# Side-chain replacements in an antibody Fv against a FeoA-like protein

The target was the ferrous iron transporter FeoA-like domain-containing protein from Tissierellia.

Target sequence: MNLALVPLNEDFEIIKIKSIKDDAQKKLLNNMGFVEGALVSVVSESHGNLIVKIKGSRVAIGKDIAMRIMVNHI

Starting Fv, with the heavy and light chains each numbered sequentially: VH: EVQLVQSGAEVKKPGESLKISCKGSGYTLTGHPIGWVRQMPGKGLEWMGMIDPDGILIYYSEKFKVQVTISADKSISTAYLQWSSLKASDTAMYYCARLSLDGGLERWYWGQGTLVTVSS VL: DIVMTQTPLSLSVTPGQPASISCRSSQSKDPEYFLLRLHWYLQKPGQSPQLLIYEASKRLSGVPDRFSGSGSGTDFTLKISRVEAEDVGVYYCMQQVQAPFTFGQGTKVEIK

Structure prediction before any mutation:
Amino acid sequence: MNLALVPLNEDFEIIKIKSIKDDAQKKLLNNMGFVEGALVSVVSESHGNLIVKIKGSRVAIGKDIAMRIMVNHI
Amino acid sequence: EVQLVQSGAEVKKPGESLKISCKGSGYTLTGHPIGWVRQMPGKGLEWMGMIDPDGILIYYSEKFKVQVTISADKSISTAYLQWSSLKASDTAMYYCARLSLDGGLERWYWGQGTLVTVSS
Amino acid sequence: DIVMTQTPLSLSVTPGQPASISCRSSQSKDPEYFLLRLHWYLQKPGQSPQLLIYEASKRLSGVPDRFSGSGSGTDFTLKISRVEAEDVGVYYCMQQVQAPFTFGQGTKVEIK
């Protein structure tokens, strides 16, 4: 399941992050905590972006990026 | 632009195996789940499950979990739906669908369907 | 699994008359998010399903304005203000809130 297709306010584990061409964007995601094994939840959708809770922080990510973040139900 | 082309109609007997395919032209390996939907004759649409061709995650609706196998070959942008032993009750139209972003809308794009007929 | 219940299952309409199709979800959690993930499909005879209304109320480009969608909580409605011959087919609501995604049973619309 990708992160763009999950219900709100439920914890998921990141299983895999698919290839991202932009090296700066890939590095930014990793620095924010989007790594395999990390816990993530979607808390809302705003202006076509998903508001995601990761490492205790709330960040906005585009749906194109969320579709590349593979997650599994805990 | 991505189009989904499904394999042709099948006429089978109970107990035979079958593997039908769904190929995406212009398909990329990133962010594009493929789902399978069954429509029994005169009945409604039922999601069976989905697969991310670039990932290891396969999701099955509980009803279909032991009845079929969903798989993919990412090197040729193709998803598969497979039965080890067909039953007459497997007679149905089977659609594949691919998730894409269309101006921010998460939209499913559908194949033309594969009619599977299982009869003695 | 979220169950989507459509009523009626069949509808026979005189041309030019209105039609109304209801869809109810078995779950009321996160109603604003549900609105963003509730869609209506039309399957015309012999065709694949096609998206008609997305996010409960938004018409896909090219869909006539005689189609409208609405909803709140667990209850969603598709209305056709004046049914035409080209509107014949089976209408499905679908939830994309959580997997497994589910369709309503379908509503067959026919011309009387």

Every structure and effect described here came from a computed prediction of the interface, not from measurement.

## Heavy CDR-H2 and light CDR-L1

Round 1 made two replacements, heavy M50D and heavy D54T, and the variant was predicted to bind much more weakly than its parent, the starting design. Heavy M50 had rested against target M1 and L5, while heavy D54 had touched target K18 and hydrogen-bonded through its backbone to target K16. The variant could not be placed reliably on the target, so its contacts were unknown. A carboxylate beside hydrophobic side chains was a plausible liability, since it would lose water without gaining a polar partner, but neither replacement was tried alone.

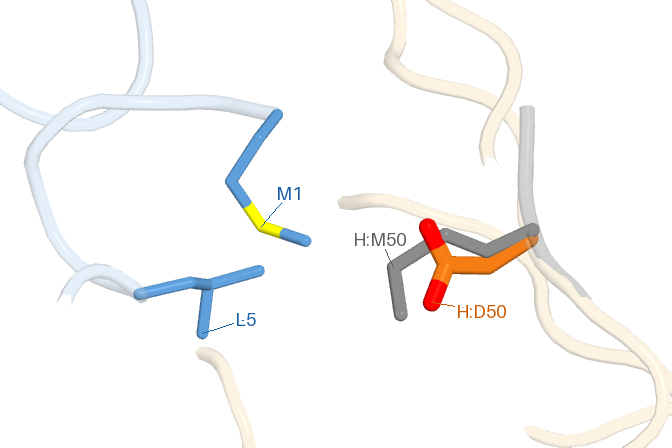
Heavy M50D overlaid on the parent's pose near target M1 and L5, with the old side chain gray, the new one orange and target residues blue. Here and below, any dashes link polar atoms that lie close in one sampled model; some don't hold up in repeat predictions, and the text doesn't count them.

Round 2 combined heavy L57G with light R37I, and predicted affinity decreased sharply. In the parent, heavy L57 lay against target M70 and V71. Light R37 formed a salt bridge with target E45 and a hydrogen bond to the backbone of target A4, although it also sat near the positive charge of target K63. Glycine removed the leucine's packing surface, and isoleucine could supply neither of the arginine's polar interactions. Either loss might explain why no dependable pose emerged.

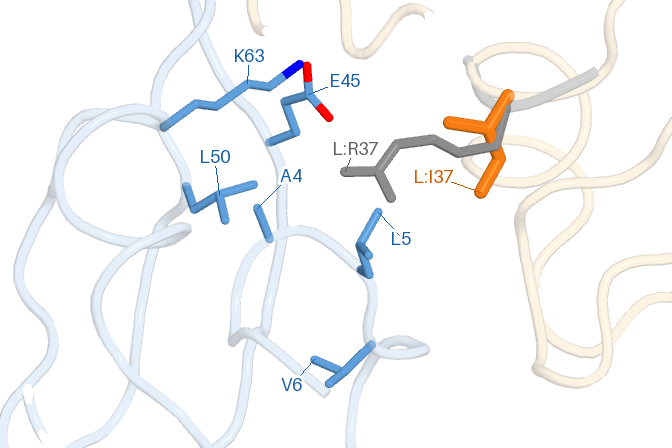
Light R37I overlaid on the parent's pose, with target A4, E45 and K63 among its neighbors.

With heavy T30A and light R37G, the round 3 variant was also predicted to bind far more weakly, and its position on the target was uncertain. Heavy T30, in CDR-H1, had made no consistent target contact. Suspicion therefore fell mainly on the loss of light R37, whose long, charged side chain had reached target E45, though the pairing left this an inference. The starting design remained the parent.

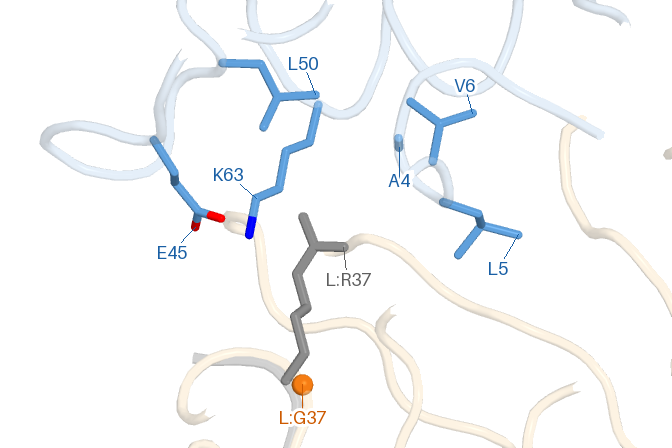
Light R37G superimposed on the parent complex beside target A4, E45 and K63.

## Heavy CDR-H3

Round 4 tried heavy L101F alone, which left predicted affinity essentially unchanged. Leucine and phenylalanine both lay against K63, D64 and M67 on a target helix. The site apparently had room for an aromatic ring, but the extra bulk reached no new partner. The parent kept its leucine.

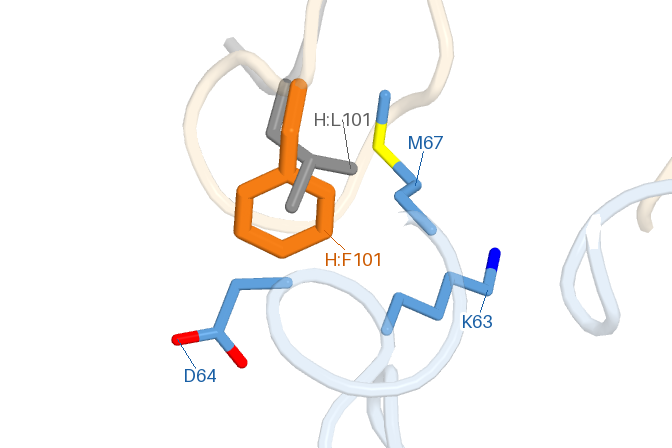
Heavy L101F beside target K63, D64 and M67.

## The light-chain loops and heavy CDR-H2

In round 5, heavy D54E and light K29Y together brought a large decrease in predicted affinity. Light K29 had formed a salt bridge with target E10, which a neutral tyrosine could not reproduce. Heavy D54E kept the negative charge near target K16 and K18 but carried it one methylene farther out. Without a trustworthy pose, the effect of lost charge could not be separated from that of altered reach.

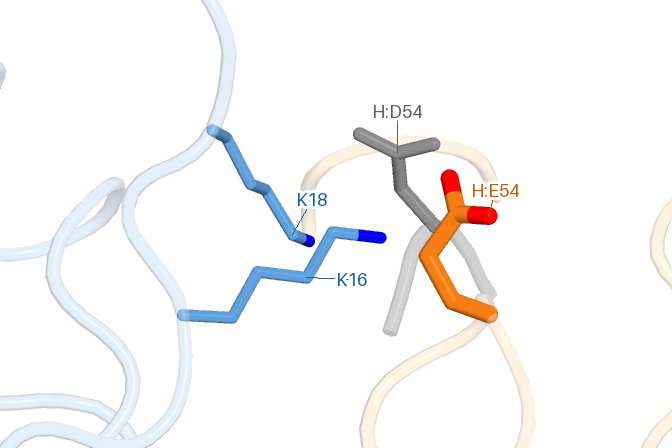
Heavy D54E with target K16 and K18.

Round 6 introduced light R37K and light Q96E, and the result was predicted to bind much more weakly. No reliable arrangement of the complex was found. Lysine preserved the charge that had paired with target E45, but it is shorter than arginine and lacks the flat guanidinium group that donates hydrogen bonds in several directions. Light Q96, in CDR-L3, had touched target L5, where a charged glutamate might be unwelcome. Either seemingly conservative replacement could have been responsible.

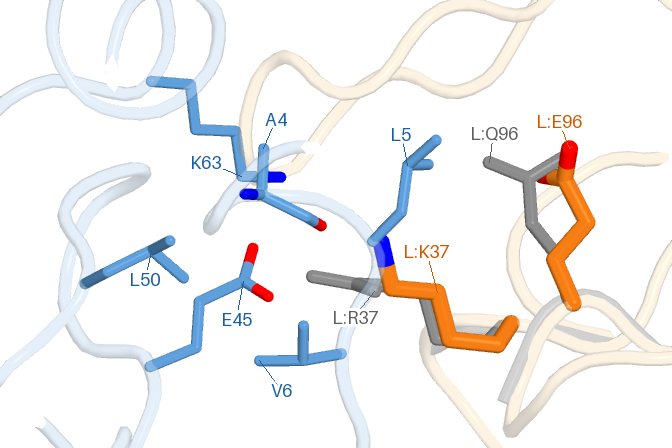
Light R37K and Q96E overlaid on the parent's pose near target A4, L5, E45 and K63.

Light Y33N and light R37Y followed in round 7, and predicted affinity again decreased steeply. Light Y33 had leaned on target L8 and hydrogen-bonded to the backbone of target V6. Asparagine was probably too short to do both, while tyrosine at light 37 offered no charge to target E45. The variant's contacts could not be assigned. Every variant lacking light R37 had fared badly, which suggested that it mattered, although each carried a second replacement.

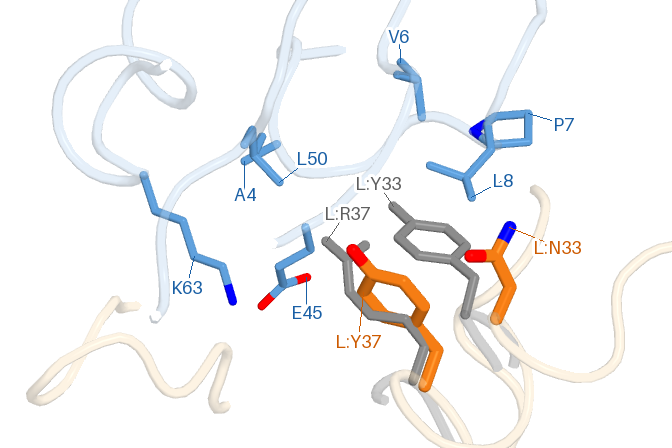
Light R37Y and Y33N superimposed on the parent complex around target A4, V6, L8 and E45.

Round 8 paired heavy L57R with light Q98Y, giving a variant predicted to bind far more weakly. Heavy L57 had occupied the nonpolar surface of target M70 and V71, and light Q98 had rested on target P7. Arginine may have brought charge to a patch that could not accommodate it, or the tyrosine ring may have crowded the proline. The modelled pose was too uncertain to decide.

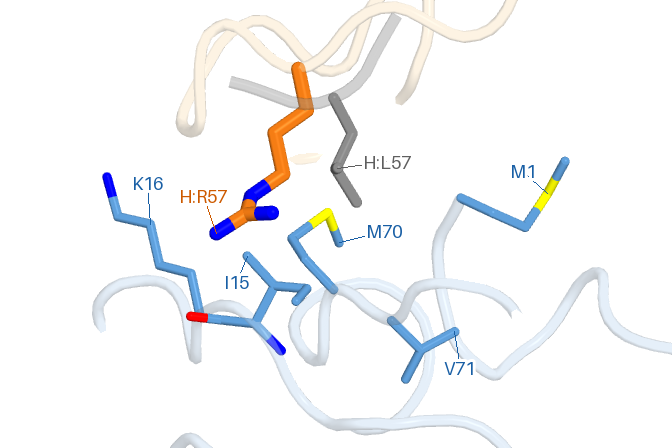
Heavy L57R overlaid on the parent's pose near target I15, M70 and V71.

Round 9 made the single replacement light D30N, and predicted affinity stayed about level. Aspartate and asparagine have nearly the same shape, and both touched target L8. In this parent the charge seemed to matter little, and the replacement was not carried forward.

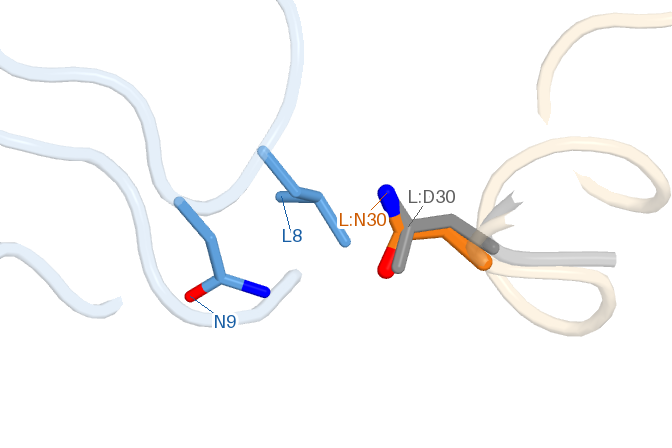
Light D30N next to target L8 and N9.

Heavy Y59W, alone in round 10, caused a large decrease in predicted affinity. The tyrosine had lain against target M1, whereas the tryptophan variant had no well-defined pose. Here the effect belonged to one position. The larger indole may not have fitted the space, or the tyrosine hydroxyl may have had a role that the contacts did not reveal. The starting design was still the parent.

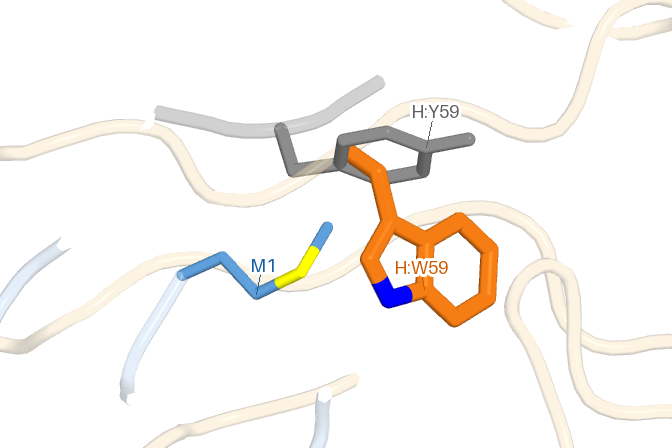
Heavy Y59W beside target M1.

## Heavy CDR-H1 and CDR-H2

Round 11 introduced heavy G31D, and this design was predicted to bind much more tightly. The glycine had only grazed target K18 and M67, but the aspartate formed a salt bridge with target R68. Elsewhere, the backbone of heavy T30 gained a hydrogen bond to target K18, and heavy E106 gained a salt bridge with target K63. An acid at this lightly used position apparently engaged an available positive charge without sacrificing any packing, and may have helped neighboring loops settle. This design became the parent.

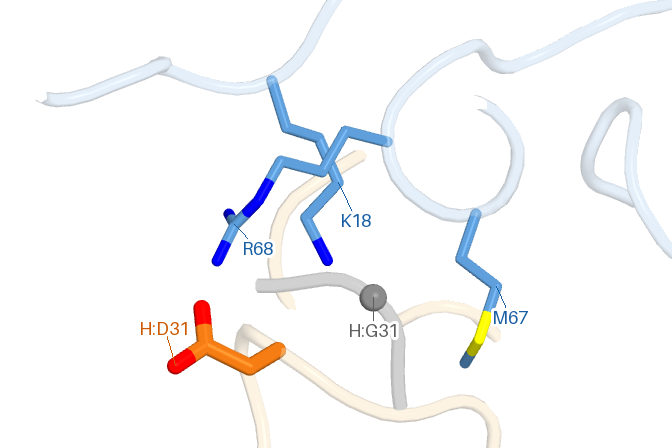
Heavy G31D with target K18, M67 and R68.

Round 12 added heavy D54I and heavy L57V to the new parent, and predicted affinity decreased greatly. Heavy D54 had touched target K18, while isoleucine found no lasting partner. Heavy L57 had covered target I15 and M70, while the shorter valine met target N72 instead. The whole pose shifted: heavy T30 lost its hydrogen bond to target K18, heavy M50 left target L5, and heavy E106 left target A4. These distant losses suggested that this part of CDR-H2 helped to seat the entire Fv.

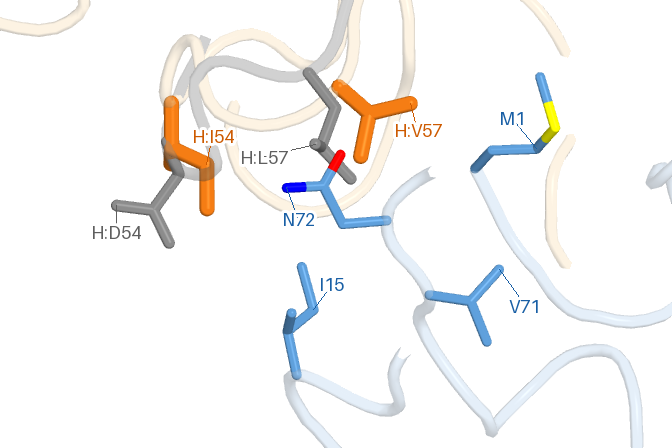
Heavy L57V and D54I near target M1, I15, V71 and N72, with the parent overlaid on the variant's pose.

## Light CDR-L1

Round 13 returned to light D30N, now alongside heavy D31, and the variant was predicted to bind more weakly than the parent. The residue still touched target L8, but neighboring light K29 lost its salt bridge with target E10. The aspartate may have helped to orient that lysine, although the contacts did not explain why this would matter here and not in round 9. A replacement that was neutral in one background had a cost in another, and light D30 stayed.

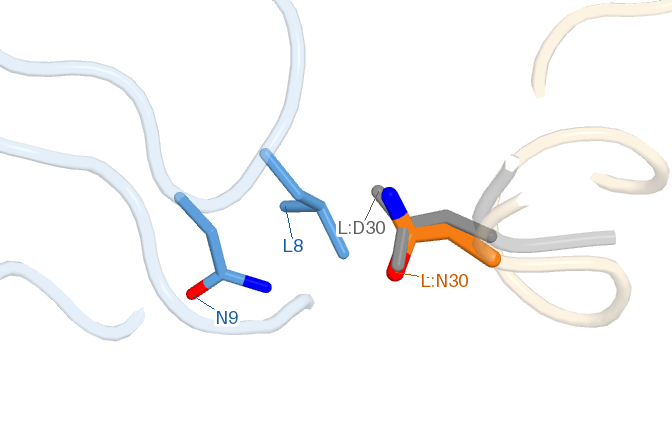
Light D30N with target L8 and N9.

## Across the heavy-chain loops

Heavy D52R and heavy L99F came together in round 14, with a steep decrease in predicted affinity. Heavy D52 had formed a salt bridge with target K18 and touched target M70, and heavy L99 had nestled against target L5 and M67. The variant could not be positioned with confidence. Reversing the charge beside a lysine probably turned attraction into repulsion, though crowding by the phenylalanine could also have contributed.

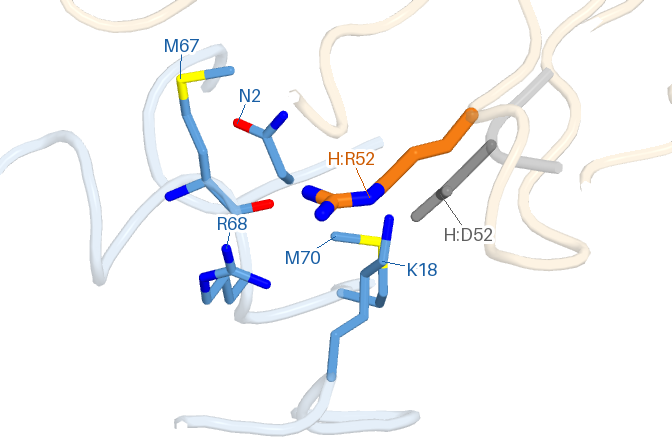
Heavy D52R superimposed on the parent complex near target K18, R68 and M70.

In round 15, heavy P33D and heavy E106L increased predicted affinity. The proline had made only glancing contact with target N2 and M67, whereas the aspartate hydrogen-bonded to N2. Leucine at heavy 106 gave up the salt bridge with target K63 but stayed against target A4 and K63 and also reached target M67. Heavy L57 regained contact with target V71. Added nonpolar packing and the new hydrogen bond plausibly outweighed the lost charge pair, but neither replacement could be credited alone. Both were carried into the new parent.

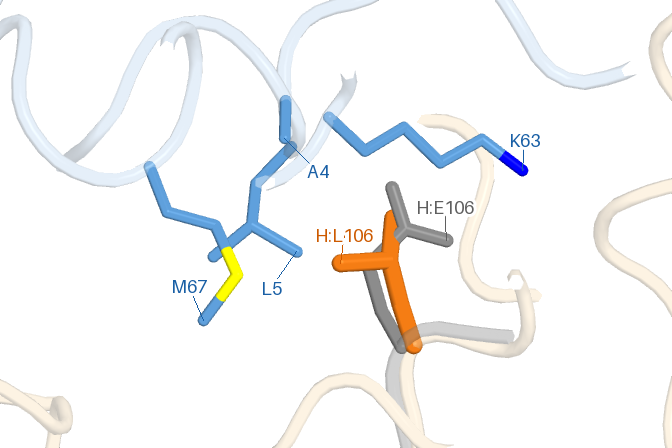
Heavy E106L among target A4, L5, K63 and M67.

Round 16 tried heavy S100W with heavy L106F, and the variant was predicted to bind more weakly. Heavy S100 had just brushed target M67, and tryptophan made no stable target contact despite its size. Phenylalanine at heavy 106 met the same residues as leucine. Heavy H32 picked up target M67, light Y33 picked up target P7, and light R37 recovered a hydrogen bond to the backbone of target A4, while heavy L57 lost target V71. These changes did not clearly explain the decrease, and neither replacement was kept.

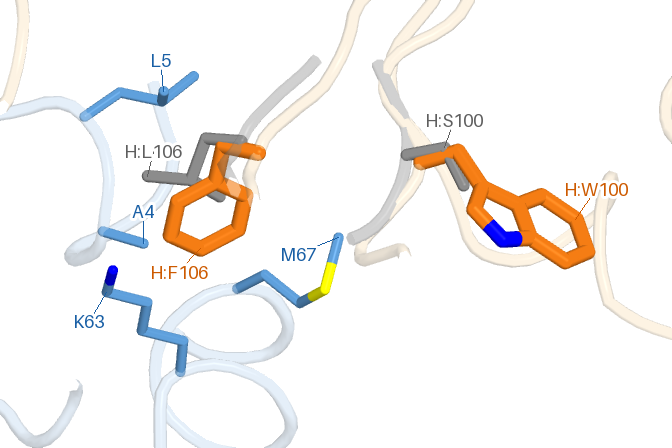
Heavy L106F and S100W with target A4, L5, K63 and M67.

## The whole interface

The best design in the series came from round 15. It carried heavy G31D, P33D and E106L with an unchanged light chain, had a confidently modelled interface, and was predicted to bind much more tightly than the start.

Final sequence: VH: EVQLVQSGAEVKKPGESLKISCKGSGYTLTDHDIGWVRQMPGKGLEWMGMIDPDGILIYYSEKFKVQVTISADKSISTAYLQWSSLKASDTAMYYCARLSLDGGLLRWYWGQGTLVTVSS VL: DIVMTQTPLSLSVTPGQPASISCRSSQSKDPEYFLLRLHWYLQKPGQSPQLLIYEASKRLSGVPDRFSGSGSGTDFTLKISRVEAEDVGVYYCMQQVQAPFTFGQGTKVEIK

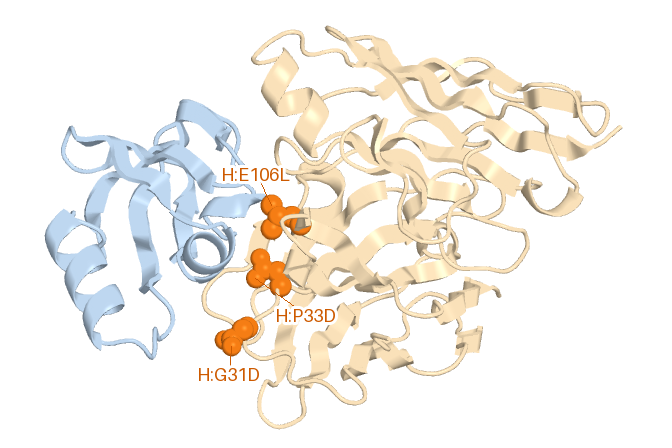
The whole final complex, with the target pale blue, the binder pale orange and the side chains that differ from the start as orange spheres.

The predictions favored a binder that covered the target's nonpolar surface with moderately sized hydrophobic side chains. Heavy M50, heavy L99 and light F101 surrounded target L5, heavy L101 and L106 lay along target K63 and M67, and heavy L57 covered target I15, M70 and V71. Tyrosine suited heavy 59, against target M1, and light 33, against target V6 and L8.

Around that packing, the predictions favored complementary polar groups. The clearest case was aspartate at heavy 31, which paired with target R68 when introduced, although that bridge was not among the final model's contacts. Aspartates at heavy 52 and 54 faced target K18, and another at heavy 33 hydrogen-bonded to target N2. On the light chain, positive K29 and R37 met target E10 and E45, with light D30 best left acidic.

Larger aromatic rings brought no predicted benefit: phenylalanine was merely tolerated at heavy 101, and tryptophan was strongly disfavored at heavy 59. With the caution that paired replacements require, the predictions also argued against putting charge at heavy 50 or 57, shortening heavy L57, reversing the charge opposite target K18, or giving up light R37.